# Nanobody designs against the bacterial ATP synthase epsilon chain

Target, the bacterial ATP synthase epsilon chain: MADKINLEIITPVKVVLNTEVDEVAAPGALGEFGVLPGHVPFITTLNPGLVKYTEGTDEKSLFISGGLFNVDGDNAKIITESAELPSDIDSSEANQQVEDIQKLIDGFEGSKKELAELNKKLKIAEAKVEAS

Starting nanobody, numbered sequentially along the chain: QVQLQESGGGLVQPGGSLRLSCAASGRISGDYGMSWFRQAPGKEREFVAVAFSIGDLTFYADSVQGRFTVSRDDAKNTVYLQMNSLKPEDTAVYYCAIWLLGGSGYLPDYWGQGTQVTVSS

Predicted starting complex, target first:
Amino acid sequence: MADKINLEIITPVKVVLNTEVDEVAAPGALGEFGVLPGHVPFITTLNPGLVKYTEGTDEKSLFISGGLFNVDGDNAKIITESAELPSDIDSSEANQQVEDIQKLIDGFEGSKKELAELNKKLKIAEAKVEAS
Amino acid sequence: QVQLQESGGGLVQPGGSLRLSCAASGRISGDYGMSWFRQAPGKEREFVAVAFSIGDLTFYADSVQGRFTVSRDDAKNTVYLQMNSLKPEDTAVYYCAIWLLGGSGYLPDYWGQGTQVTVSS
């Protein structure tokens, strides 16, 4: 039985986290899921939300803007556009973003792709409110 | 071994459009992302967009969001970058790159040679 998972959380421009953890939980499309050492290989998409991980007795977390999760044995990798500490999230700003984006969606007259981009931004802002 | 070949660069006026292509030769084992980076003179190479082989997942740099669209043709192992509403600040050498999801790090594992895009009146 493996003792640890190597967890990487990365953006296209840098490594945000690279550490050994006891377990990791991530915001999957159908809900939060957890991974322990020795997990079978799989890959899935992630919703915006908190990635939670345990180092010894400490539970830590990072907010991600959605992305990909890949695990193979003891190696877990999350690829995301952005990651930030929950303590760095401005809940007042996140709530304002929800209101602003909703107004844009309510009055939306553009393309299907533009609407999808607004909905993606709304999901991220809503998840930031929940994480803060 | 994987080789990447970009095409479609050129000179375009502000507000114009270009479509870049990048074809991968060779076999890519497992899941991966096909991405675009760019490098303007005197600046560091920066991320532009990526399309992953799973979930139809795409990511964009803030500076190009809404103007550029990345897409893949899996049958041809080709990624495209549709660039609309081009601005002078989009002038750069554009590179295609592949991230292997089982690869060794956060940087792309394979790089192309680049194609020049120049936005100028």

Every structure and effect here comes from computational prediction, not measurement.

1. Could Leu57Ala + Phe59Met + Leu101Val boost the binder's predicted affinity? No, it likely reduces binding. In CDR2, Leu57 rests on the target's Gly67 and Leu68, and Phe59 spans its Pro12, Gly67 and Ile79 to Glu81. In CDR3, Leu101 touches the target's Ile43 and Leu68. The variant has no reliable pose, perhaps because three nonpolar contacts change together.

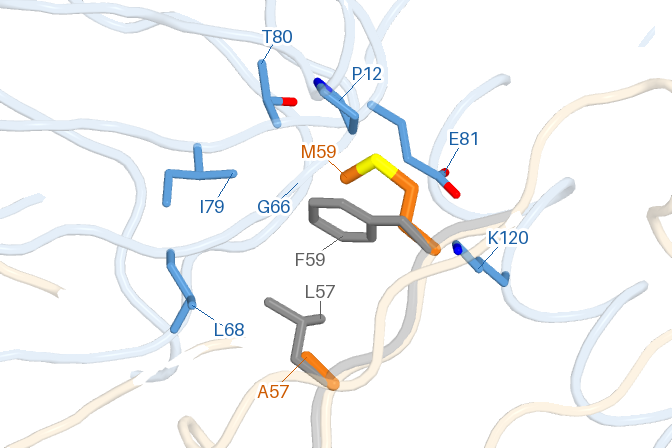
Phe59Met and Leu57Ala overlaid on the earlier pose near target Pro12, Leu68 and Ile79, with old side chains gray, new ones orange and target residues blue. Each close-up shows one of several predicted models, with close polar atoms joined by dashes; a bond that most other predictions lack is treated as absent in the text.

2. How does Ile54Arg look for binding? Poor; predicted binding deteriorates. The binder's Ile54, in CDR2, lies against the target's Ile43 and Leu68. Arginine yields no trustworthy pose, and its charge probably suits this greasy patch badly.

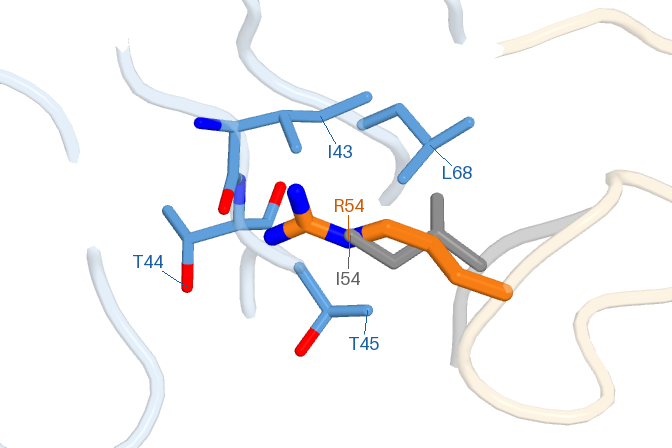
Ile54Arg overlaid on the earlier pose near target Ile43 and Leu68.

3. Would you keep the Phe59Gly + Trp99Asp + Gly103Ala variant or drop it? Drop it; predicted binding suffers badly. Besides the broad contact of Phe59, the binder gives up Trp99, which in CDR3 covers the target's Ile10, Pro12 and Ile79. Gly103 only grazes the target's Lys77. Losing two aromatic rings may explain the uncertain pose, but no swap is isolated.

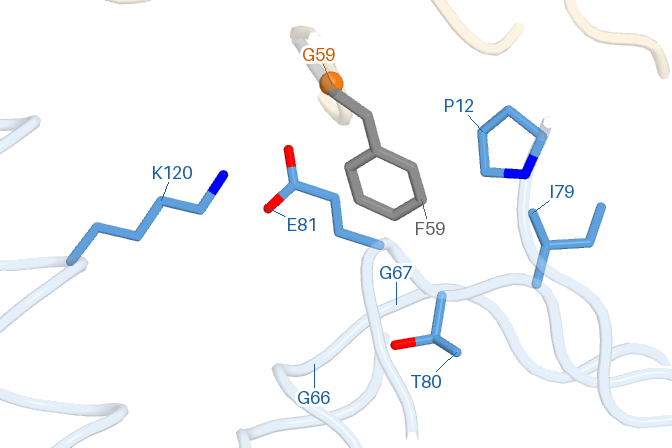
Phe59Gly overlaid on the earlier pose near target Pro12, Ile79 and Glu81.

4. If I introduce Leu57Gly + Gly102Tyr + Gly105Asn, does predicted binding go down? Yes, it drops sharply, and the pose becomes uncertain. Glycine at 57 leaves no side chain to meet the target's Leu68. The two CDR3 glycines scarcely reach the target's Lys77, but replacing them may crowd or stiffen the loop.

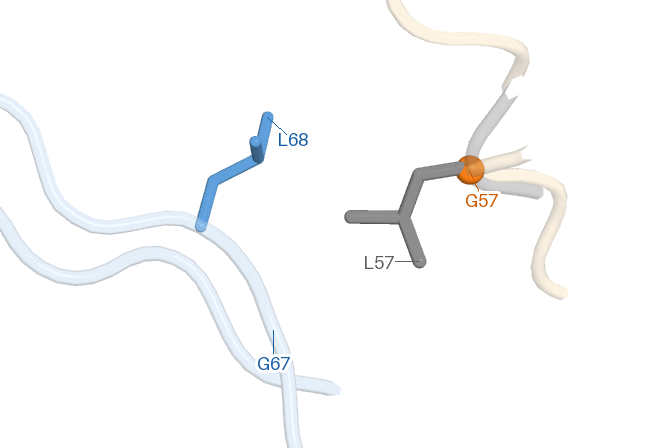
Leu57Gly overlaid on the earlier pose near target Gly67 and Leu68.

5. Could Leu101Phe raise the predicted affinity? No, it likely lowers it. The binder's Leu101 packs against the target's Ile43 and Leu68 and makes backbone hydrogen bonds with its Asn70 and Lys77. Phenylalanine is also nonpolar yet gives no dependable pose, suggesting that a rigid ring fits less well.

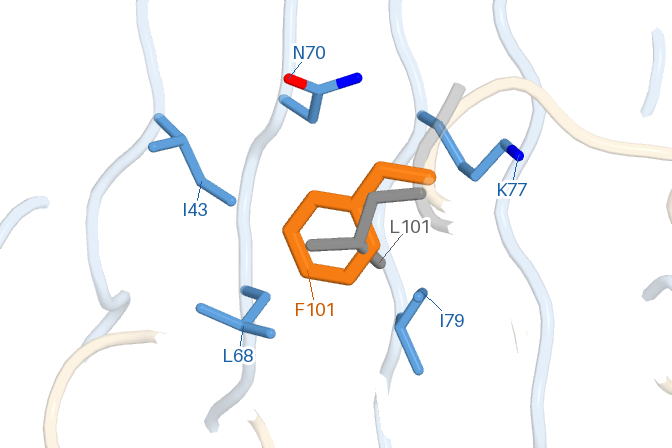
Leu101Phe overlaid on the earlier pose near target Ile43, Leu68 and Lys77.

6. How does Asp31Ser + Leu101Ala look? Very poor; predicted binding falls steeply, with no settled pose. The binder's Asp31, in CDR1, and Leu101 both touch the target's Ile43. Shortening both plausibly uncovers that residue, though their shares of the loss are unknown.

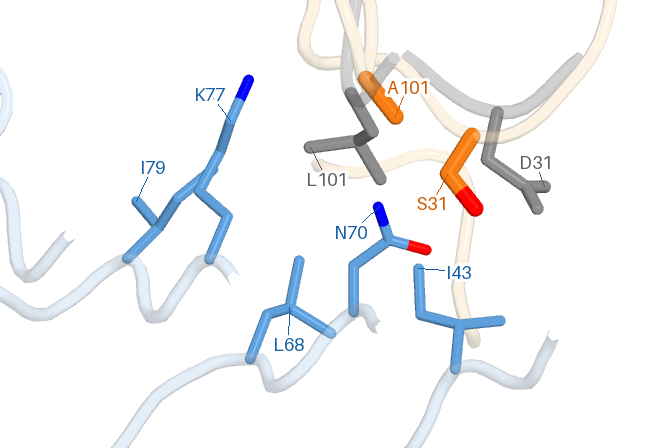
Leu101Ala and Asp31Ser overlaid on the earlier pose near target Ile43 and Leu68.

7. Would you keep Gly55Leu + Leu57Val or drop it? Keep it; predicted binding improves, making this the best design so far. In CDR2, Gly55 only brushes the target's Thr45, whereas Leu55 reaches Ile43, Thr44, Thr45 and Leu68. Val57 retains the target's Leu68 but not Gly67, and the binder's Ile54 loses touch with Leu68. The added packing may help, but either swap could be responsible.

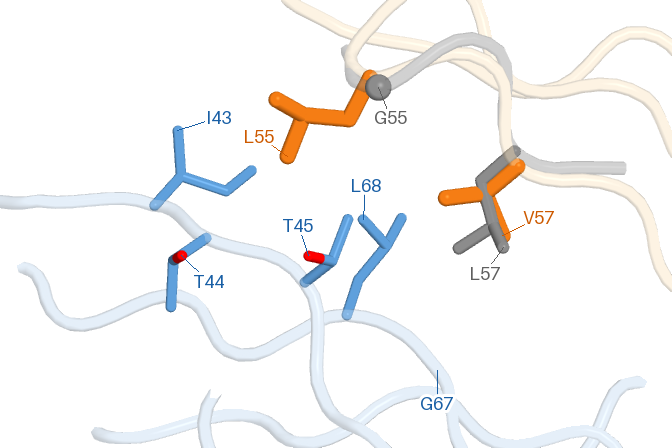
Gly55Leu and Leu57Val near target Ile43, Thr45 and Leu68.

8. If I introduce Leu55Gly + Trp99Arg + Pro108Asp, does predicted binding go down? Yes, it drops. The binder loses both the new leucine and the tryptophan over the target's Ile10, Pro12 and Ile79. Pro108 has no steady target contact, though it may shape CDR3. Without a credible pose, the cause stays open.

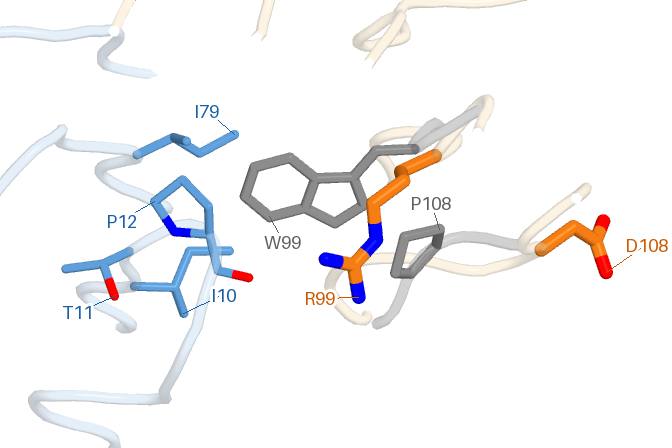
Trp99Arg and Pro108Asp overlaid on the earlier pose near target Ile10, Pro12 and Ile79.

9. Could Trp99Arg alone boost the predicted affinity? Yes, it likely boosts binding, and it joins the best design so far. The contacts do not explain why: the tryptophan's packing disappears, Arg99 sits near the target's similarly charged Lys77, and the binder's Tyr106 leaves the target's Val15. The loss in design 8 therefore seems to involve its other swaps.

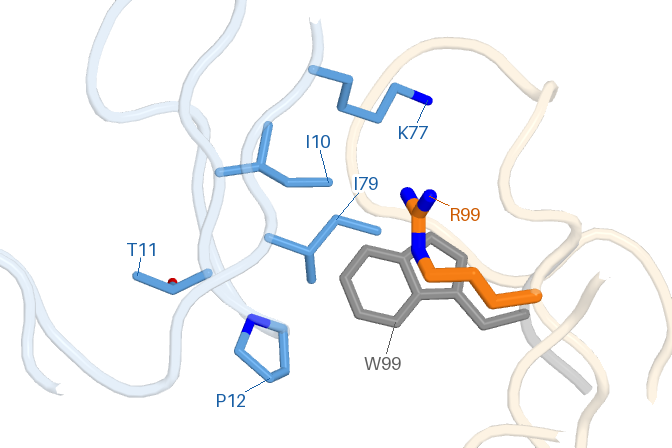
Trp99Arg near target Ile10, Pro12, Lys77 and Ile79.

10. How does Thr58Arg + Leu101Val + Gly102Arg look for binding? Very poor; predicted binding deteriorates greatly. The binder's Thr58 (CDR2) and Leu101 make backbone hydrogen bonds with the target's Lys120 and Lys77, respectively, and Gly102 skims Lys77. No clear pose emerges. These lysines may repel the new arginines, although Arg99 is tolerated, and valine may fall short of the target's Leu68.

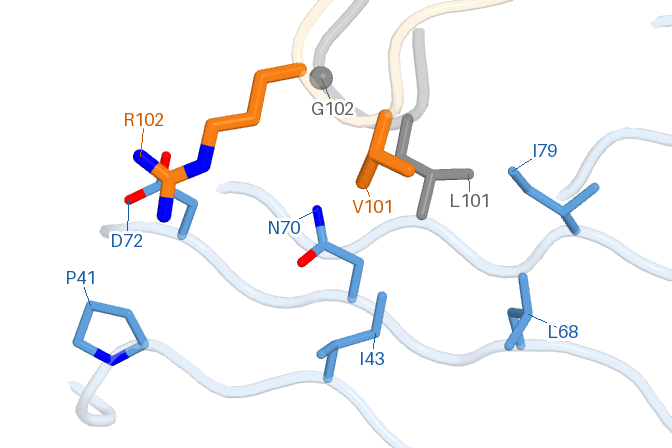
Leu101Val and Gly102Arg overlaid on the earlier pose near target Leu68, Asn70 and Asp72.

11. Would you keep Ile54Asn + Leu55Ser + Gly103Pro or drop it? Drop it; predicted binding suffers heavily, and the pose is unreliable. Two polar side chains replace nonpolar ones on the target's Ile43. Proline, which restricts the backbone and lacks an amide hydrogen, might also break the binder's hydrogen bond from Gly103 to the target's Lys77.

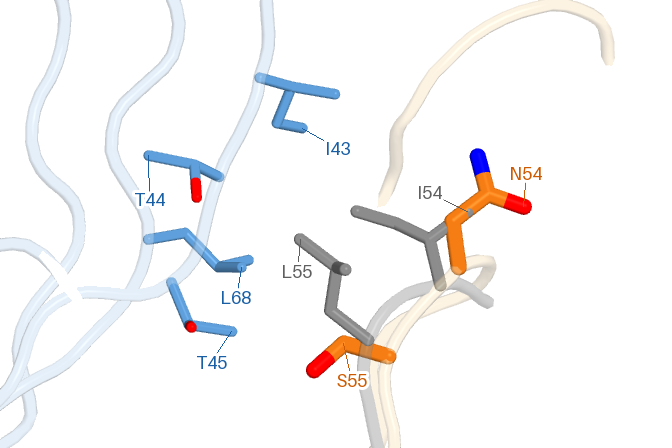
Leu55Ser and Ile54Asn overlaid on the earlier pose near target Ile43, Thr45 and Leu68.

12. If I introduce Leu101Met + Gly102Pro, does predicted binding go down? Yes, by a lot. Met101 adds the target's Ile43 and Ile79 to the Leu68 contact, while Pro102 barely meets its Asn70 and Asp72. However, backbone hydrogen bonds vanish between binder positions 101 and 103 and the target's Lys77, and between the binder's Thr58 and the target's Lys120. Those losses appear to outweigh the extra packing, perhaps because proline distorts the loop.

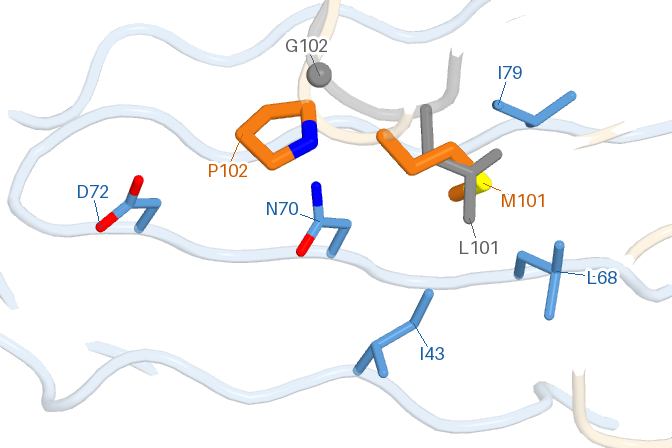
Leu101Met and Gly102Pro near target Ile43, Leu68, Asn70 and Ile79.

13. Could Asp31Glu + Leu55Gly + Gly102Ser boost the predicted affinity? Yes, it likely does, and all three enter the best design so far. The longer Glu31 rests on the target's Ile43, which Asp31 now only grazes. Ser102, like glycine, hardly touches the target's Lys77. Gly55 surrenders the leucine's packing, but the binder's Ile54 regains the target's Leu68, and framework residues Phe47 and Gln65 pick up the target's Val13 and Lys121. No single swap earns the credit, but Leu55 appears dispensable.

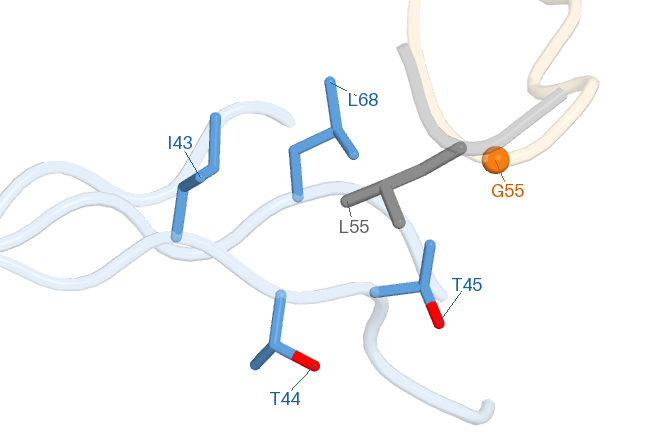
Leu55Gly near target Ile43, Thr44, Thr45 and Leu68.

14. How does Phe52Ile + Phe59Arg look? Very poor; predicted binding falls a long way, leaving no convincing pose. The binder's Phe52, in CDR2, covers the target's Leu68 and Ile79, and Phe59 also meets Ile79. A smaller side chain and a charged one probably cover this largely nonpolar surface less well.

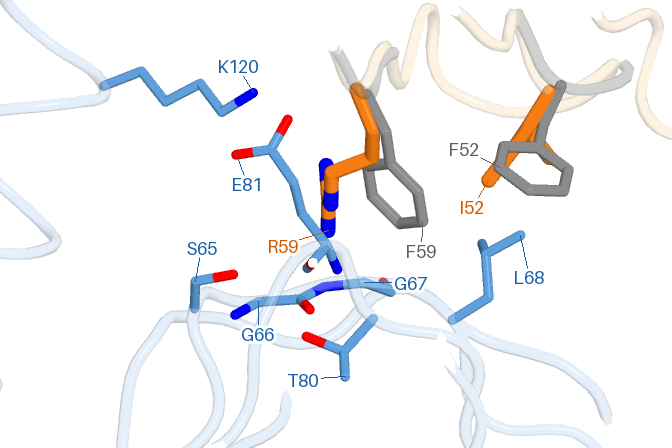
Phe59Arg and Phe52Ile overlaid on the earlier pose near target Gly67, Leu68 and Glu81.

15. Would you keep Leu101Tyr or drop it? Drop it; predicted binding suffers. Tyrosine preserves the contacts with the target's Ile43 and Leu68 and the backbone bond to Lys77, but misses Ile79, which leucine now reaches. Together with design 5, this suggests that aromatic rings are the wrong shape here.

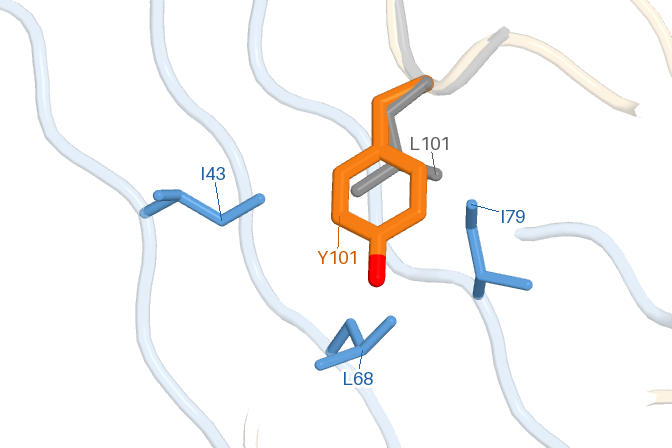
Leu101Tyr near target Ile43, Leu68 and Ile79.

16. If I introduce Glu31Asp + Phe59Tyr, does predicted binding go down? Yes, it drops steeply. Asp31 scarcely reaches the target's Ile43. Tyr59 gains a hydrogen bond to the target's Ile79 backbone but loses Gly67. The binder also loses Tyr60's backbone bond to the target's Glu81, Gln65's contact with Lys121 and Leu101's with Ile79. The added hydroxyl may shift the binder, though the shorter Asp31 could contribute.

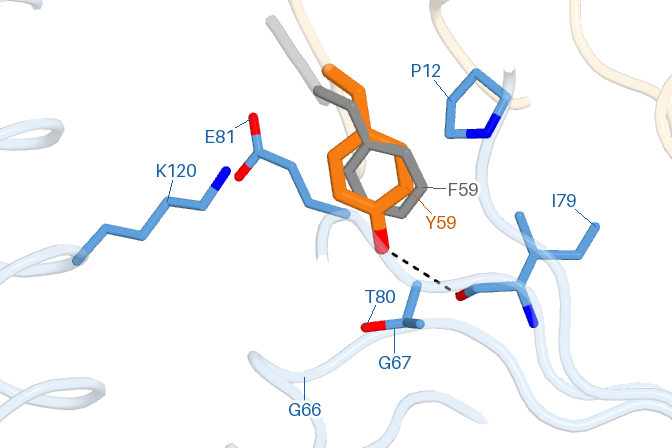
Phe59Tyr near target Pro12, Gly67, Ile79 and Glu81.

Design 13 is the best overall, with far better predicted binding than the start and a confidently modelled interface. Its net changes are Asp31Glu + Leu57Val + Trp99Arg + Gly102Ser.

Final nanobody: QVQLQESGGGLVQPGGSLRLSCAASGRISGEYGMSWFRQAPGKEREFVAVAFSIGDVTFYADSVQGRFTVSRDDAKNTVYLQMNSLKPEDTAVYYCAIRLLSGSGYLPDYWGQGTQVTVSS

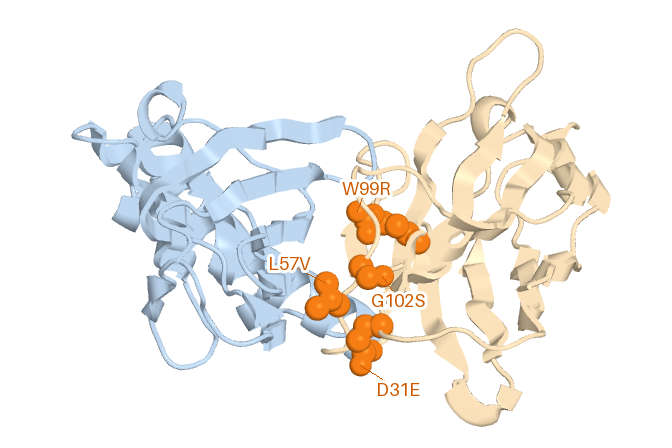
The final complex, with the target pale blue, the binder pale orange and side chains that differ from the start as orange spheres.

The predictions favor nonpolar cover for the target's Ile43, Leu68, Ile79 and Pro12. The binder supplies it with Ile54 and Leu101, the best supported by single swaps, along with Phe52, Phe59 and Val57. Its Phe47 and Tyr106 cover the target's Pro12 and Val13. Backbone hydrogen bonds run from binder positions 58, 60 and 105 to the target's Lys120, Glu81 and Glu8, respectively, and from 101 and 103 to Lys77.

At binder position 99, arginine is favored over tryptophan for reasons that remain unclear. Glu31 and a small residue at 102 are supported only in combination. The predictions argue against arginine at 54 and aromatic rings at 101. More tentatively, since these swaps come with others, they discourage replacing Phe59, trimming 57 or 101 to alanine or less, and putting proline or bulky side chains into the glycine-rich stretch of CDR3.